# Side-chain changes in a minibinder against an EF-Tu-like domain

An exposed protein surface that mixes greasy and charged side chains poses a double problem: a binder must cover the nonpolar groups without stranding charges away from water or a partner. The target here, a bacterial translation elongation factor EF-Tu-like domain-containing protein, presents such a surface across its strands and loops. All structures and binding effects described here are computed, and none is an experimental finding.

Target sequence: MIGMLDAIEKEVILGKALVQDIFKVSKVGTIAGCRVTDGLIRRQAKARLIRDAVVVWEGDISSLKRFKEDAAEVRLGFECGISLANFNDLKVGDEIEAFVIERTAATEL

Starting binder sequence: SAEDYRLTPAERAGAERLFELLLEGLRDSPDRLRRVQAIVAEGRRVRTAAEQIEIFDRALDVAGEHPDMELMLEVGRFRRRLAEAEAAQ

The 89-residue helical binder meets the target through helices 3 and 4. Each mutant is built on and compared with the template, the best design so far. Changes always refer to binder residues.

## M69R+L73F+G76D+R80E

Together, these helix 4 changes are predicted to destabilize the complex greatly, leaving no reliable binding mode. M69 and L73 lie against the target's strands, and G76 grazes target D21 and F23. Acids at binder positions 76 and 80 could repel target D21, but no single change can be blamed.

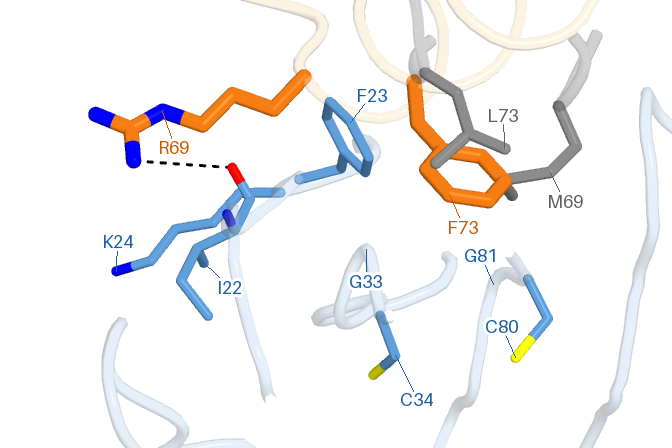
L73F and M69R near target F23, G33 and C80, with old side chains gray, new ones orange and target residues blue. In every panel, a dashed line is a polar contact in that particular model; a bond that most other predictions lack is treated as absent in the text.

## R80H

With R80H, computed binding goes down sharply. Binder R80 rests against target Q20 and forms salt bridges with target D21 and E79, whereas the mutant cannot be placed with confidence. Histidine, shorter and mostly neutral, probably cannot sustain those pairings.

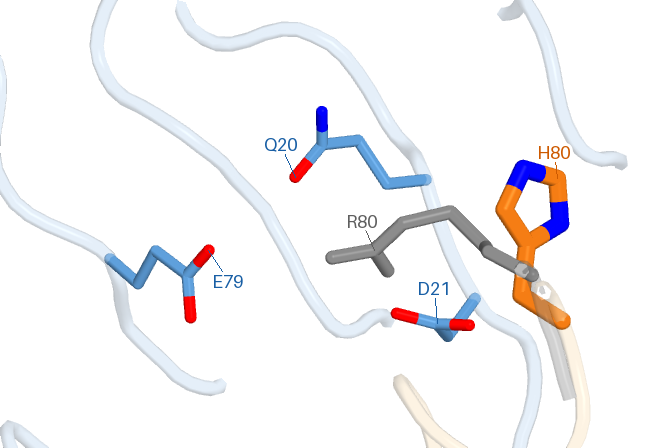
R80H overlaid on the template pose, beside target Q20, D21 and E79.

## R79Y

R79Y makes the modelled interaction much weaker. On helix 4, R79 pairs with target D21, hydrogen-bonds to the target I22 backbone and touches target F23. The mutant's placement is uncertain, perhaps because tyrosine offers no charge to the aspartate.

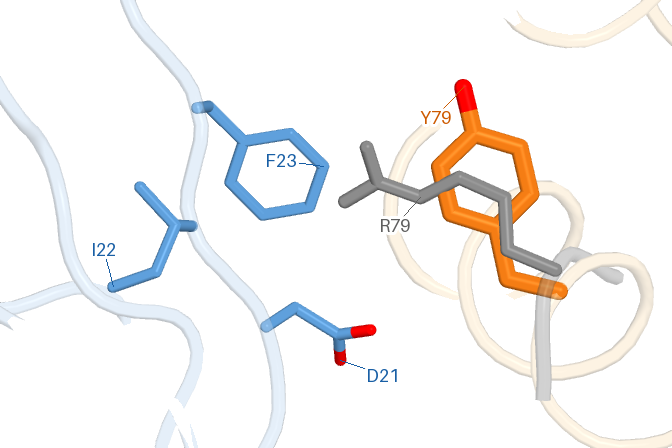
R79Y overlaid on the template pose, near target D21, I22 and F23.

## V36A+D61S+A63G+L73N

This combination is predicted to diminish binding severely, and no dependable complex emerges. It replaces binder D61, which hydrogen-bonds to target S26, and makes nonpolar position 73 polar. Binder V36 and A63 have no persistent target partners, though trimming them might loosen helices 2 and 3.

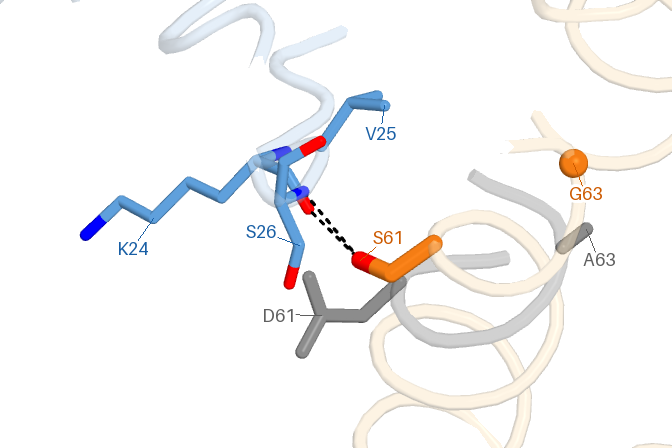
D61S and A63G with target K24, V25 and S26.

## L73Y

Computed binding falls steeply for L73Y. Binder L73 fits against target G33, E79 and C80, while the tyrosine mutant finds no convincing fit. A rigid ring tipped with a hydroxyl may suit this patch less well than a compact aliphatic group.

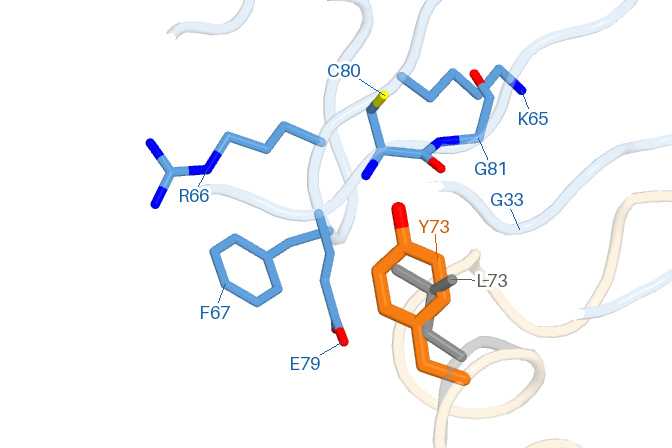
L73Y with target residues including G33, E79 and C80.

## M69L+E70D+L73R+G76P

The modelled interaction gets far weaker in this mutant, whose orientation is unresolved. Binder M69, E70 and L73 all touch the target, with E70 making a backbone hydrogen bond to target F67. Proline could distort helix 4, and arginine puts charge at a nonpolar position, but their effects are not separated.

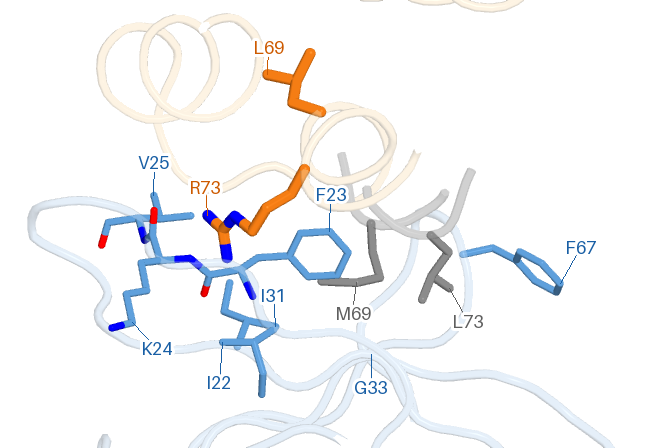
M69L and L73R overlaid on the template pose, near target F23, I31 and G33.

## M72V

M72V is predicted to destabilize the complex strongly. Binder M72 reaches from helix 4 to target F23 and I31, and the mutant has no trustworthy pose. Valine probably falls short of these residues, and its branching is less favorable in a helix.

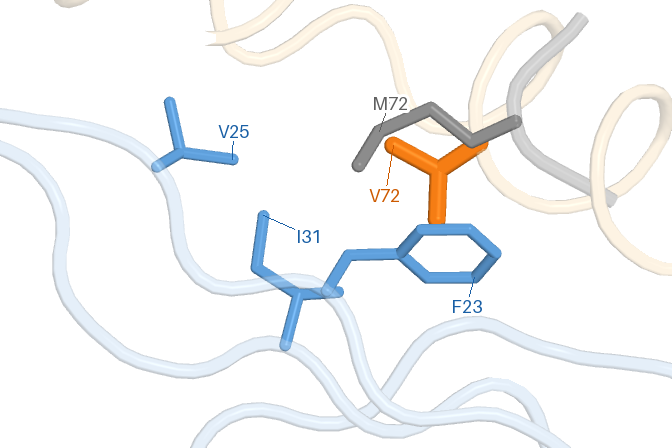
M72V with target F23, V25 and I31.

## E65N

After E65N, computed binding goes down substantially. Both the old and new side chains on helix 3 touch target V28, and binder M69 even gains contact with target F67. The contacts do not explain the loss, although removing an acid near target K27 may matter.

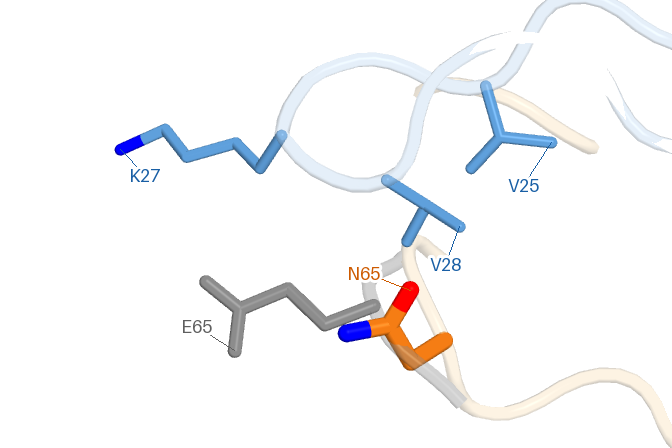
E65N with target V25, K27 and V28.

## G25A

G25A is predicted to boost binding greatly and becomes the template. Neither glycine nor alanine at this helix 1 position has lasting contact with the target. Alanine favors helices, so it may steady the fold that supports the binding face.

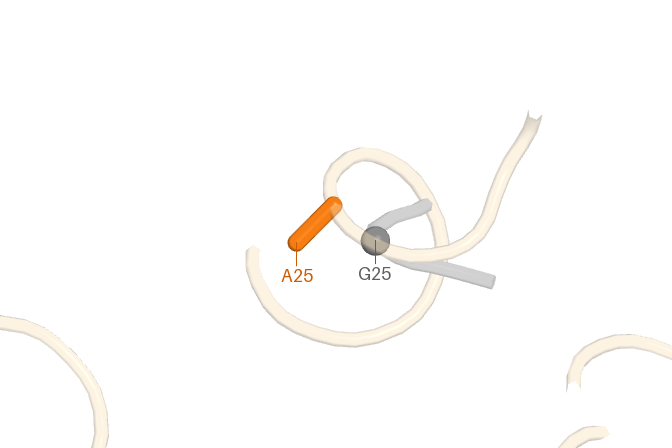
G25A, with no target residue close enough to draw.

## L60F

On the G25A template, L60F makes the modelled interaction much weaker. Either side chain on helix 3 touches target F23, but binder M69 loses target I31 and binder L73 loses target C80. In this background, the larger ring may displace helix 4.

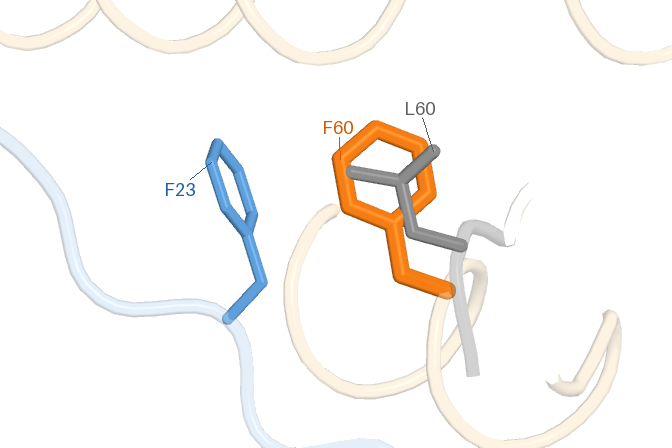
L60F beside target F23.

## M69Q

A large drop in computed binding follows M69Q. In the template, M69 lies among target I31, K65, R66, F67 and G81 and shares a backbone hydrogen bond with that F67. The mutant docks unreliably, plausibly because its amide, despite a similar reach, is costly to bury.

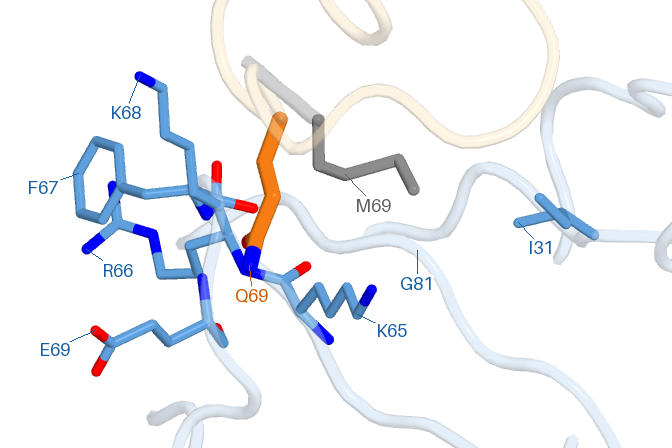
M69Q overlaid on the template pose, near target I31, K65, F67 and G81.

## L26Q

L26Q is predicted to stabilize the complex and is carried forward with G25A. This helix 1 position stays clear of the target before and after, while binder R80 gains close contact with target D21. The benefit is presumably indirect.

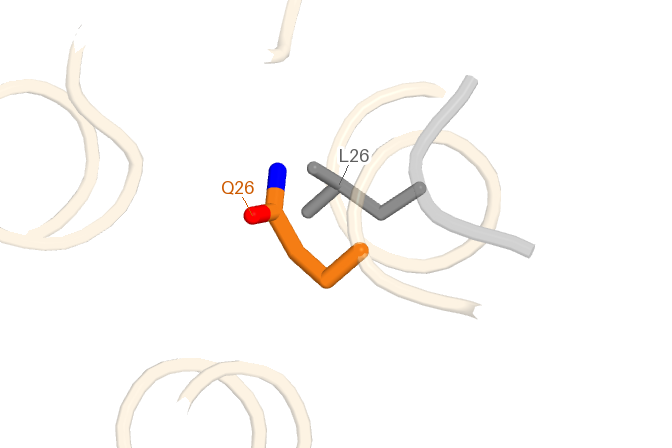
L26Q, with no target residue within drawing range.

## L18S+Q37A+L60F+E86L

Computed binding goes up with these changes, and all four enter the template. Only binder F60 touches the target, again at F23. Binder E65 shifts from target V28 to K27, and binder P67 meets target K65. Less favorably, binder R35 approaches the like charge of target K27, and binder R79 loses target I22 and F23.

L60F alone was predicted to diminish binding, so its effect may depend on the accompanying changes or on L26Q. No single change can take the credit.

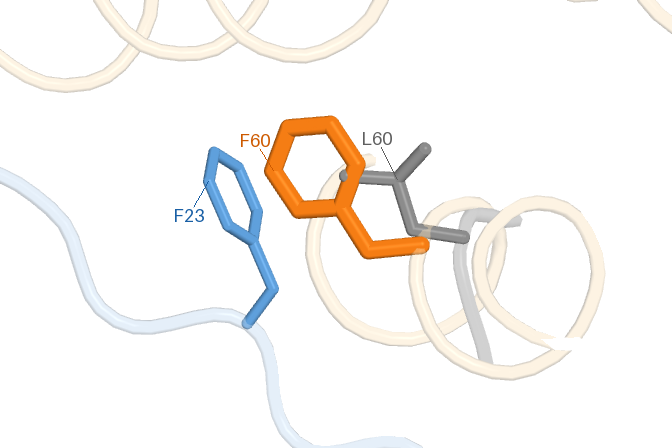
L60F in the combined mutant, beside target F23.

## R80Q

R80Q is predicted to diminish binding sharply, leaving the pose in doubt. Binder R80 here touches target Q20 and forms a salt bridge with target D21. Glutamine can hydrogen-bond but is neutral, which suggests, as with histidine, that charge and reach matter.

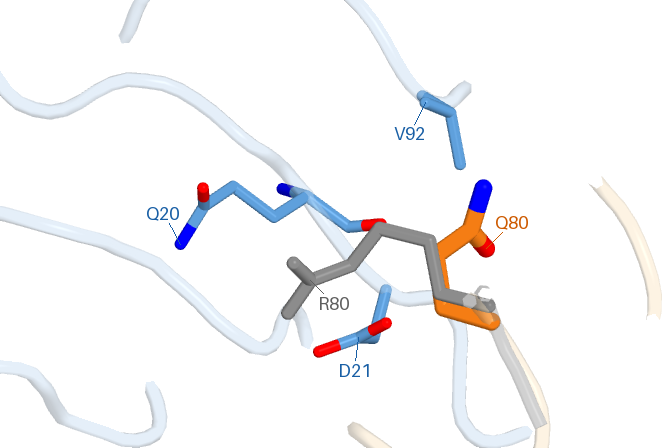
R80Q overlaid on the template pose, near target Q20, D21 and V92.

## E3A+D28G+D61S+L73F

The modelled interaction gets considerably weaker with this set. Binder S61 only brushes target K24, giving up the hydrogen bonds to target S26, and binder F73 meets target F23 instead of G33, E79 and C80. The binder loop changes at 3 and 28 remove little direct contact. A new salt bridge between binder D68 and target K68 evidently does not compensate.

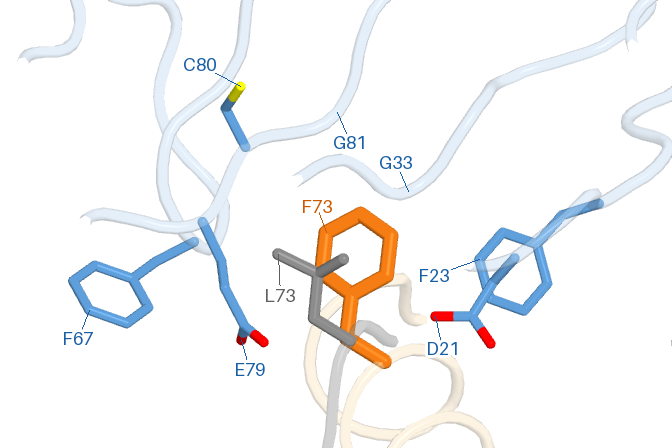
L73F with target residues including F23, G33, E79 and C80.

## F60K+E70W+G76K+R80V

These changes are predicted to destabilize the complex heavily, and no credible pose remains. They place lysine beside target F23, add bulk near target F67 and D21, and remove the arginine that pairs with that D21. Any of these could contribute.

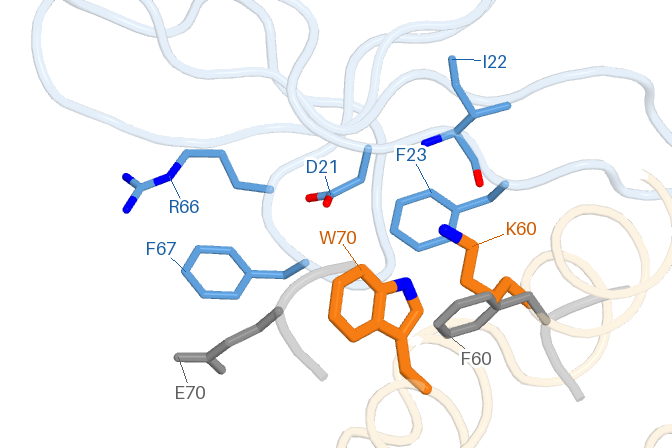
E70W and F60K overlaid on the template pose, near target F23, R66 and F67.

## M69N

For M69N, computed binding goes down steeply. Binder M69 now touches target F23 as well as its earlier partners, whereas the mutant has no well-defined placement. Asparagine is polar like glutamine and shorter still, so it likely fills this largely nonpolar site poorly.

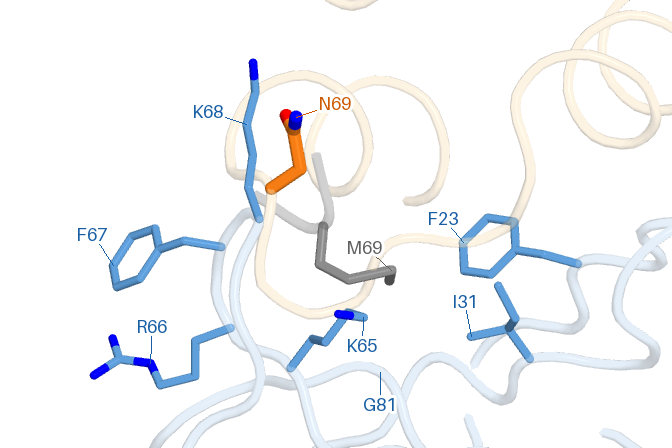
M69N overlaid on the template pose, near target F23, I31, F67 and G81.

## The final design

The best design carries L18S+G25A+L26Q+Q37A+L60F+E86L. It is predicted to bind far more strongly than the starting binder, with a confidently modelled interface.

Final binder sequence: SAEDYRLTPAERAGAERSFELLLEAQRDSPDRLRRVAAIVAEGRRVRTAAEQIEIFDRAFDVAGEHPDMELMLEVGRFRRRLAEALAAQ

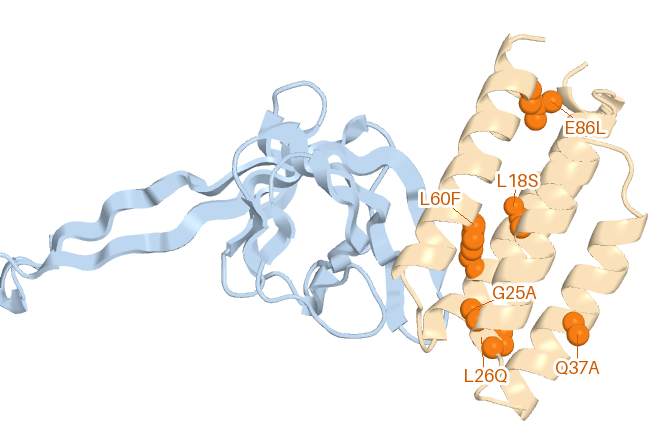
The final complex, with the target pale blue, the binder pale orange and side chains that differ from the start as orange spheres.

## What this target asks of a binder

The predictions favor a nonpolar center on helix 4: flexible methionines at binder positions 69 and 72, covering target F23 and its surroundings, and leucine at 73 against target G33, E79 and C80. Binder position 60 also meets target F23, with the choice of leucine or phenylalanine depending on the background.

Around this center, the models favor complementary polar groups. Binder R80 pairs with target D21, R77 with target E79 and E65 with target K27, while binder D61 hydrogen-bonds to target S26. R77 is never varied, and D61 only in combinations. Arginine is also preferred to tyrosine at binder position 79, although its contacts fade in the final model.

The predictions disfavor amides at binder positions 65 and 69, valine at 72, tyrosine at 73 and loss of the charge at 80. They also favor attention to positions away from the target, where G25A and L26Q each strengthen computed binding without touching it.